# Tuning a helical minibinder against biotin carboxyl carrier protein

The target, biotin carboxyl carrier protein of *Rhizobium* acetyl-CoA carboxylase: MTADIGQVAGAAVEVNEKAGMVTAPVFGVLHASPAPGDPPFVAVGDDVIEGQTLFIIEAMKVFNKIAAPHAGKITRLTDVNGSEVEVGDMLAEIA

The starting design, a 94-residue minibinder: SSSRRRRRQRRALRREERRQRRLLAEMAGMSVEDKVRYMRGEAERAGFSPEQARSAERLLDSYLEQAKGMSPEEREQHFEEQLEMFVIMLDRAQ

Here is the predicted structure of the unmutated complex.
């Protein structure tokens, strides 16, 4: 595994196992819940399973589900709900 | 406990998958317009809040607009993808 895809380049090559990084696969507006006012899909400290919805990214009026790539605990979560994200932006860390 | 939480989460995912399969079957063969009408009925029965209804309408409008430029095969694949998002909204409303 290239463990540092979601990390700042260079340093992470020497660090072996780290929490899984979930990054934005497309440019768009990040939604932390299915509608304004709804509880967020997940929060830091939550246990998640593979396939569990973490975010939705709205790109060019297309909605894209961002699902957990594996089970684990959410250790970090972006706080940019309602804002644009770019390809590669960190959205979540799952340990 | 995390074990109980994981079991609840798996049940929720299976429920979403079953609902999507059921809705796909129910709307098989419908026009794009009839599919949208059907989904609006589902949202109405689900008791969406005003914010949930607005989000659902944005999804449905997106589907209608994008379908205009698609082949029949592309429309069906696109519908399945957008239906997945709609099911997420339905499950959160209940």

The site spans several strands and loops. Binder helix 1 lies against the target's D47 and I49. Helix 3 runs from the target's A35–D38 loop to its E58, K61 and F63, while helix 4 covers the target's P34, F41, I56, F63 and K65. The structures and binding effects that follow, however plausible, are computed rather than measured.

## Trial 1: M89I

If M89I is tested, it should come out level with the starting design, our first working design. Methionine and isoleucine alike only graze the target's P34 from helix 4, so the change in shape probably matters little.

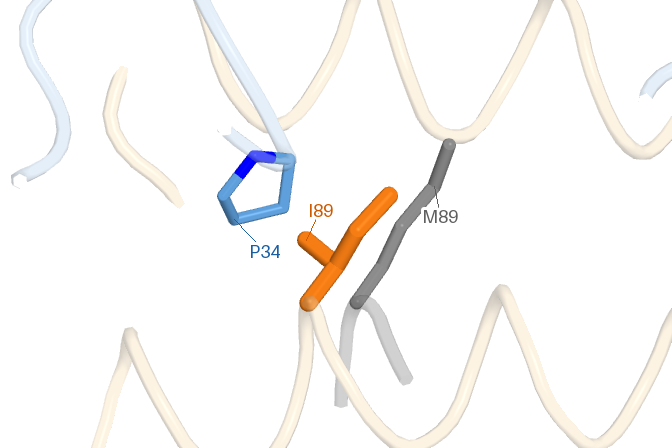
M89I beside target P34, with the old side chain gray, the new one orange and target residues blue. These views use one predicted model apiece and draw its polar contacts as dashes; the text follows the consensus of the predictions, so the two can differ.

## Trial 2: R5L

There is reason to expect that R5L makes binding neither stronger nor weaker. The helix 1 arginine only brushes the target's D46 and D47, so its charge may contribute little. Leucine rests on D47, with no net benefit.

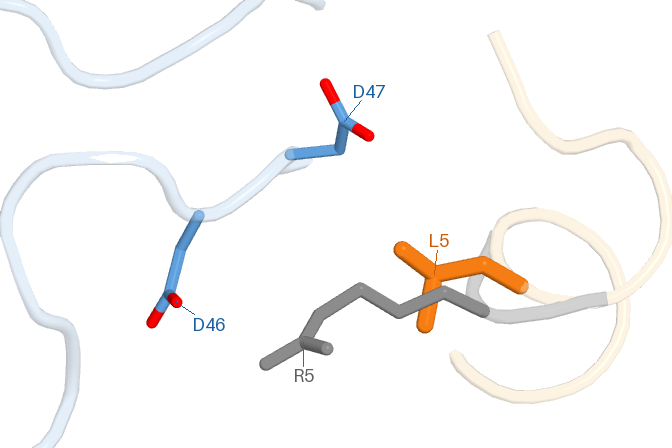
R5L with target D46 and D47.

## Trial 3: R58K, S62N, Q82E, M85T

With R58K, S62N, Q82E and M85T, the predicted grip is looser than before. No reliable pose emerges, so no single swap can be blamed. At stake are binder R58's salt bridge to target E58 and binder M85's packing on target I56, F63 and K65.

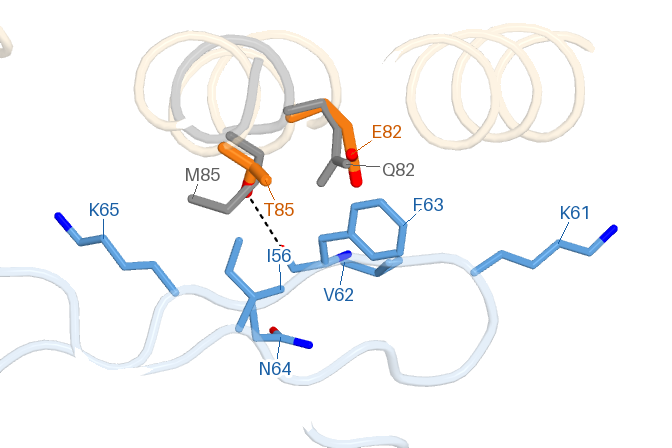
M85T and Q82E near target I56, F63 and K65.

## Trial 4: R92L

Tested alone, R92L should fall behind the working design. Arginine, at the end of helix 4, lies on the target's P34 and hydrogen-bonds to its P39 backbone. Leucine cannot make that bond, but its placement is too uncertain to establish the cause.

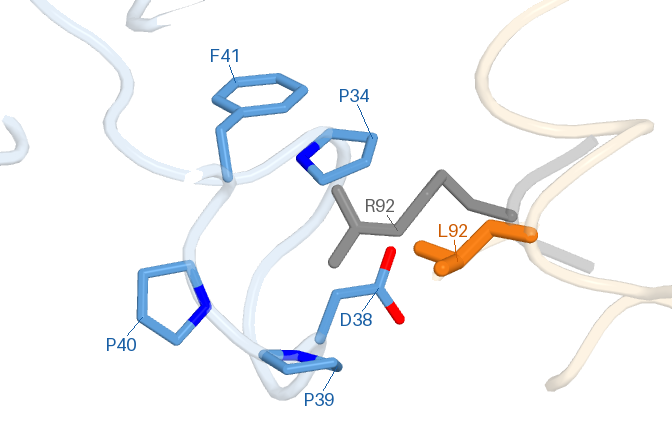
R92L near target P34, P39 and F41.

## Trial 5: E51Q, Q52R, Q82R, M85R

We can expect E51Q, Q52R, Q82R and M85R together to make binding much weaker. The model finds no convincing pose. One suspect is binder R85, which would bring positive charge to the target's hydrophobic I56 and F63, close to its K65.

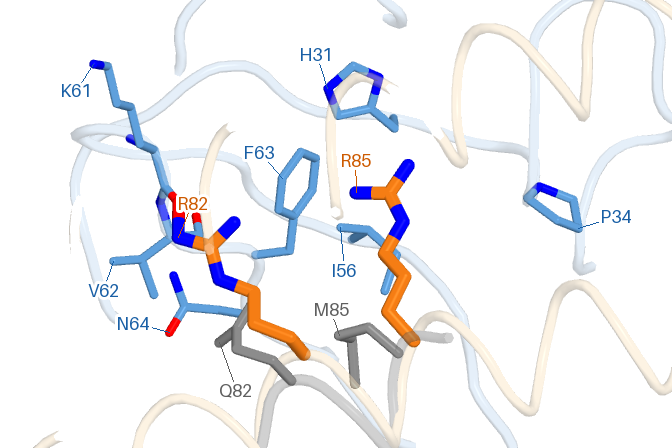
M85R and Q82R near target I56, F63 and N64.

## Trial 6: S2E, M85A

The S2E, M85A variant's modelled grip is no tighter or looser than before. Binder E2 sits near the like-charged target D47, A85 gives up most of the methionine's packing, and helix 3 loses its hydrogen bonds to target K61. New contacts may compensate, including binder Q82's bond to the target's F63 backbone.

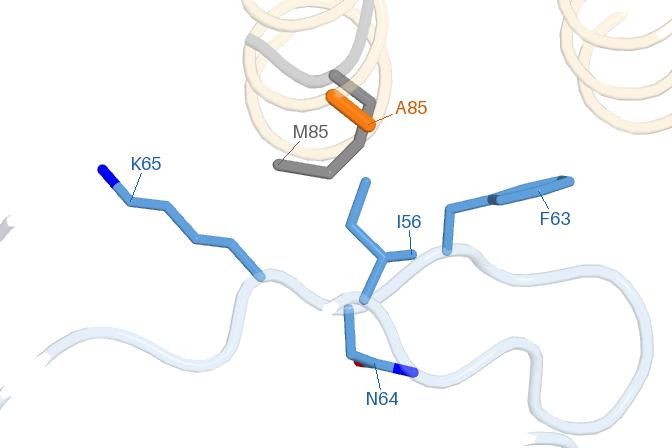
M85A with target I56, F63 and K65.

## Trial 7: R6L, Q9A

In a test, R6L with Q9A should match the working design. Binder position 6 shifts from the target's I49 to its D47. Binder A9 still touches I49 but lacks the glutamine's bond to the D47 backbone, which therefore looks dispensable here.

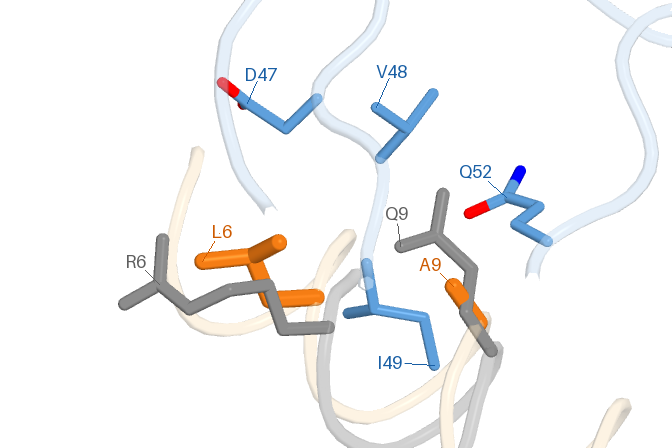
Q9A and R6L with target D47, I49 and Q52.

## Trial 8: R92V

R92V is expected to leave binding strength about the same. Valine loses the bond to the target's P39 backbone but nestles against its P34 and D38. That bond alone therefore cannot explain leucine's result; side-chain shape may matter.

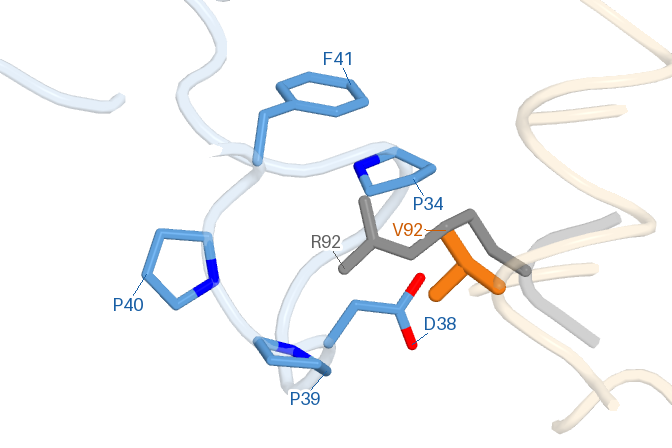
R92V with target P34, D38 and P39.

## Trial 9: L13S, E51L, I88R, R92H

With L13S, E51L, I88R and R92H, the computed grip is far looser, and the pose is unresolved. Serine shortens a side chain that covered target I49, and binder R88 would face target F41 and the positive K65. Either could hurt, but neither is isolated.

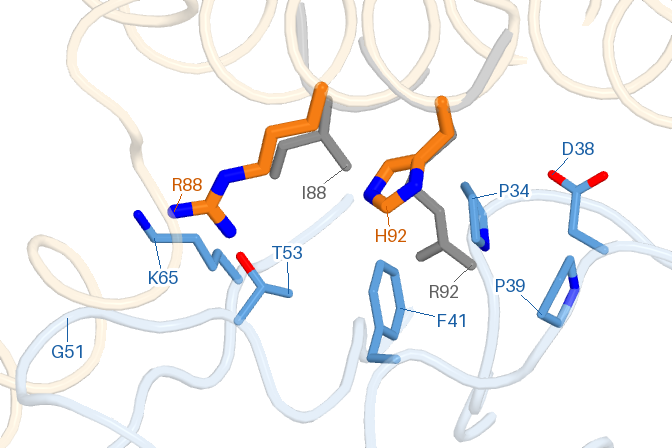
R92H and I88R near target P34, F41 and K65, with the variant laid onto the earlier design's pose.

## Trial 10: S62N, H78L

If S62N and H78L are tested together, they should come out far ahead, so both enter the working design. Binder N62 keeps the serine's bond to the target's K61 backbone. On helix 4, the histidine had no lasting contact, whereas leucine packs against target V62, a natural hydrophobic partner. Binder Q82 and M89 also engage target F63, although binder Q66 loses its bond to K61. The new packing is a plausible explanation, but the swaps share the credit.

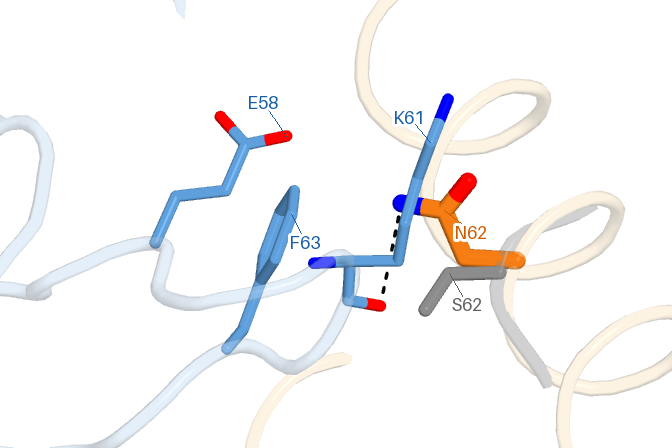
S62N with target E58, K61 and F63, with the old binder laid onto the new pose.

## Trial 11: E81Q

There is reason to expect that E81Q strengthens binding, and it is carried forward. The helix 4 glutamate made no persistent contact. Glutamine hydrogen-bonds to the target's N64 and F63 backbone, probably helped by a neutral amide that can donate as well as accept.

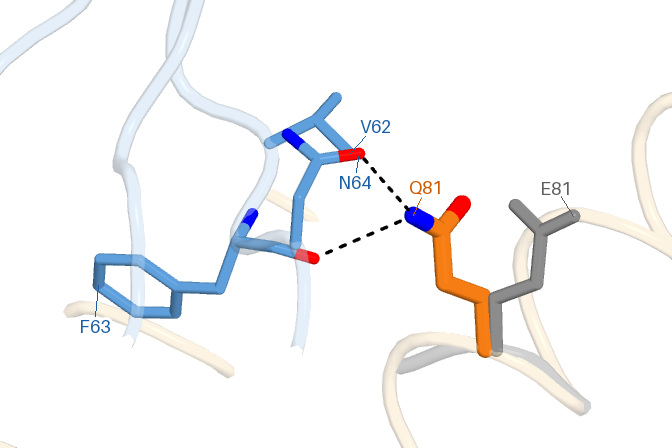
E81Q with target V62, F63 and N64.

## Trial 12: Q9Y, Q52K, R58F, Q82Y

The Q9Y, Q52K, R58F, Q82Y variant's predicted hold is much looser, with no trustworthy pose. All the replaced residues made polar contacts, with target D47, D38, E58 and the F63 backbone respectively. Bulky rings may fit poorly, and phenylalanine cannot form a salt bridge.

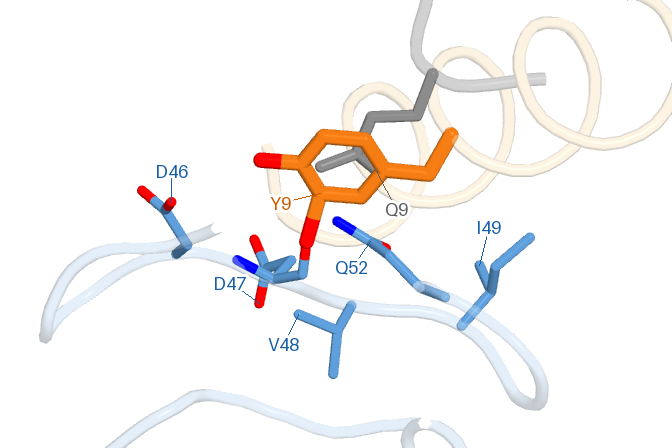
Q9Y near target D47, I49 and Q52.

## Trial 13: A93P

On testing, A93P should finish far behind the working design. Neither residue holds a contact with the target, so the contacts do not explain this. Proline might distort the backbone just beyond helix 4.

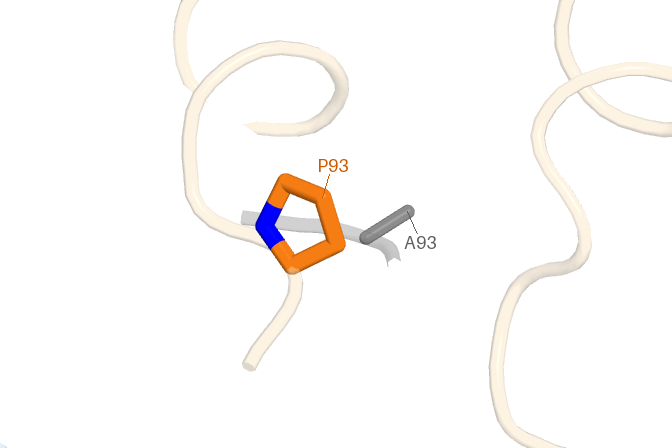
A93P, with no target residue close enough to be drawn.

## Trial 14: R58H, R92P

R58H with R92P is expected to weaken binding greatly. Histidine trades the salt bridge with target E58 for a hydrogen bond. Proline abandons target P34 and P39, and may disrupt the end of helix 4. Binder Q52 also lets go of target D38, so several losses may add up.

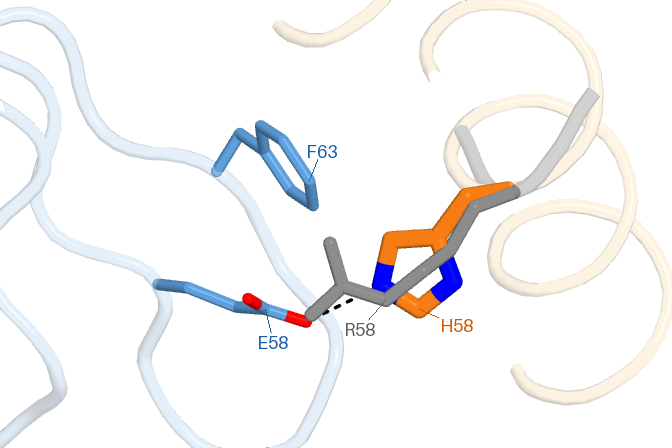
R58H with target E58 and F63.

## Trial 15: Q66V

The Q66V variant's modelled grip is tighter, and the swap joins the working design. Glutamine lay against target K61, whereas valine only skims M60, K61 and V62. The benefit may be indirect: next door on helix 3, binder E65 now packs against K61 and forms a salt bridge with it.

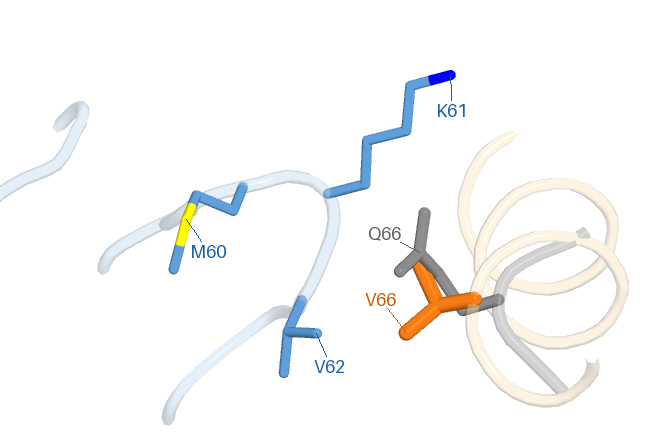
Q66V with target M60, K61 and V62.

## Trial 16: Q52N

Put to the test, Q52N should trail the working design. Asparagine keeps the hydrogen bond to target D38 but loses the packing on A35 and D38. Binder S55 gains a bond to the target's P34 backbone, apparently too little to replace what glutamine's extra length provides.

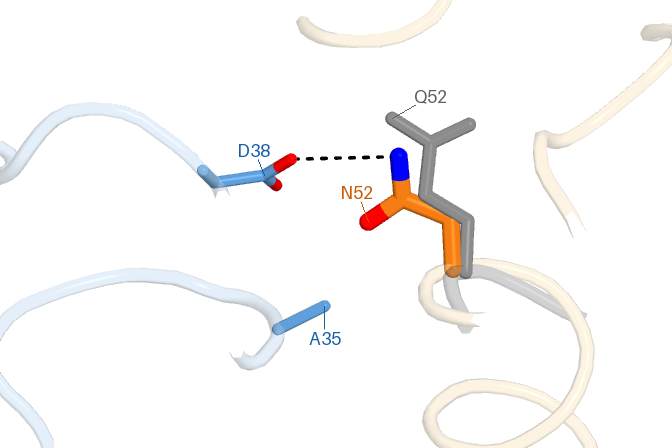
Q52N with target A35 and D38.

## Trial 17: R10K

We can expect R10K to make binding neither stronger nor weaker, so arginine stays. Both helix 1 side chains lie against target I49, presumably through their similar aliphatic stems.

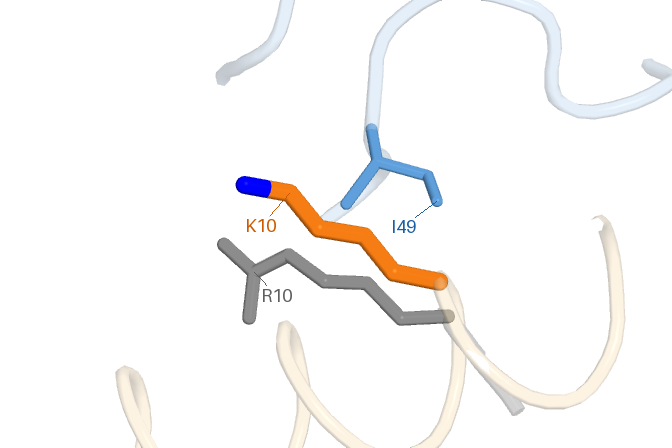
R10K with target I49.

## Trial 18: R5Q, E51S, M85V, R92K

With R5Q, E51S, M85V and R92K, the predicted grip tightens, and all are kept. Binder Q5 turns a glancing contact into a hydrogen bond to the target's D47 backbone, and binder S2 now bonds to D47 too. Binder S51 replaces packing on target P36 with a bond to its backbone.

On helix 4, V85 still covers target I56 and F63, leaving K65 to binder E84 and I88. Binder K92 gives up the P39 bond and lies across target P34 and F41. These individual contributions cannot be separated.

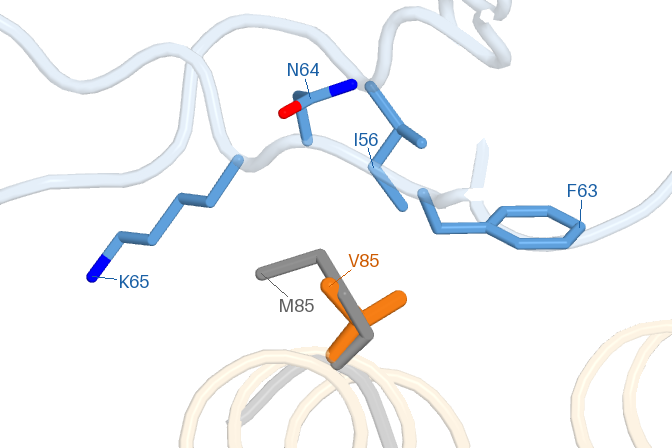
M85V with target I56, F63 and K65.

## Trial 19: S55A

If S55A is tested, it should tie with the working design, so serine remains. Either small helix 3 residue sits against target A35, suggesting that the hydroxyl adds little.

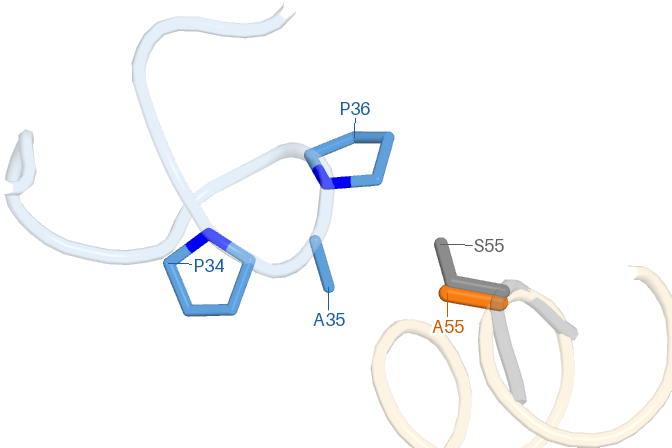
S55A with target P34, A35 and P36.

## What this target wants

The best design comes from trial 18: SSSRQRRRQRRALRREERRQRRLLAEMAGMSVEDKVRYMRGEAERAGFSPSQARSAERLLDNYLEVAKGMSPEEREQLFEQQLEVFVIMLDKAQ

It carries R5Q, E51S, S62N, Q66V, H78L, E81Q, M85V and R92K. Its interface is modelled with confidence, and it is predicted to bind far better than the start.

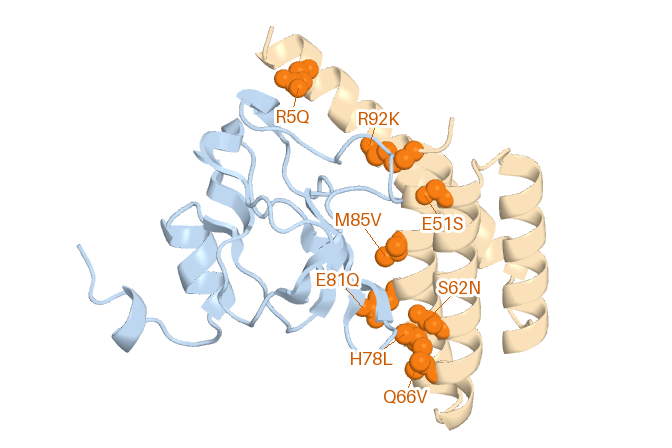
The final complex, with the target pale blue, the binder pale orange and side chains that differ from the start as orange spheres.

The predictions favor a hydrophobic core, with binder L78 on target V62, L59 and V85 on F63, I88 on F41, and L13 on I49. Around it they favor neutral hydrogen-bonding groups: binder Q81 for target N64, and N62 and Q82 for the K61 and F63 backbone. Binder position 52 prefers glutamine to asparagine, seemingly for its packing on target A35 and D38.

The favored design also pairs charges, with binder R58, E65 and E84 meeting target E58, K61 and K65. Valine at binder position 66 appears to help E65 engage. Position 92 accepts arginine, valine or, alongside other swaps, lysine, while positions 10, 55 and 89 tolerate the conservative changes tried.

The predictions argue against leucine at binder position 92 and proline at 93. They also caution against proline at 92, arginine at 85 or 88, and replacing R58, though those changes were only tried in combination.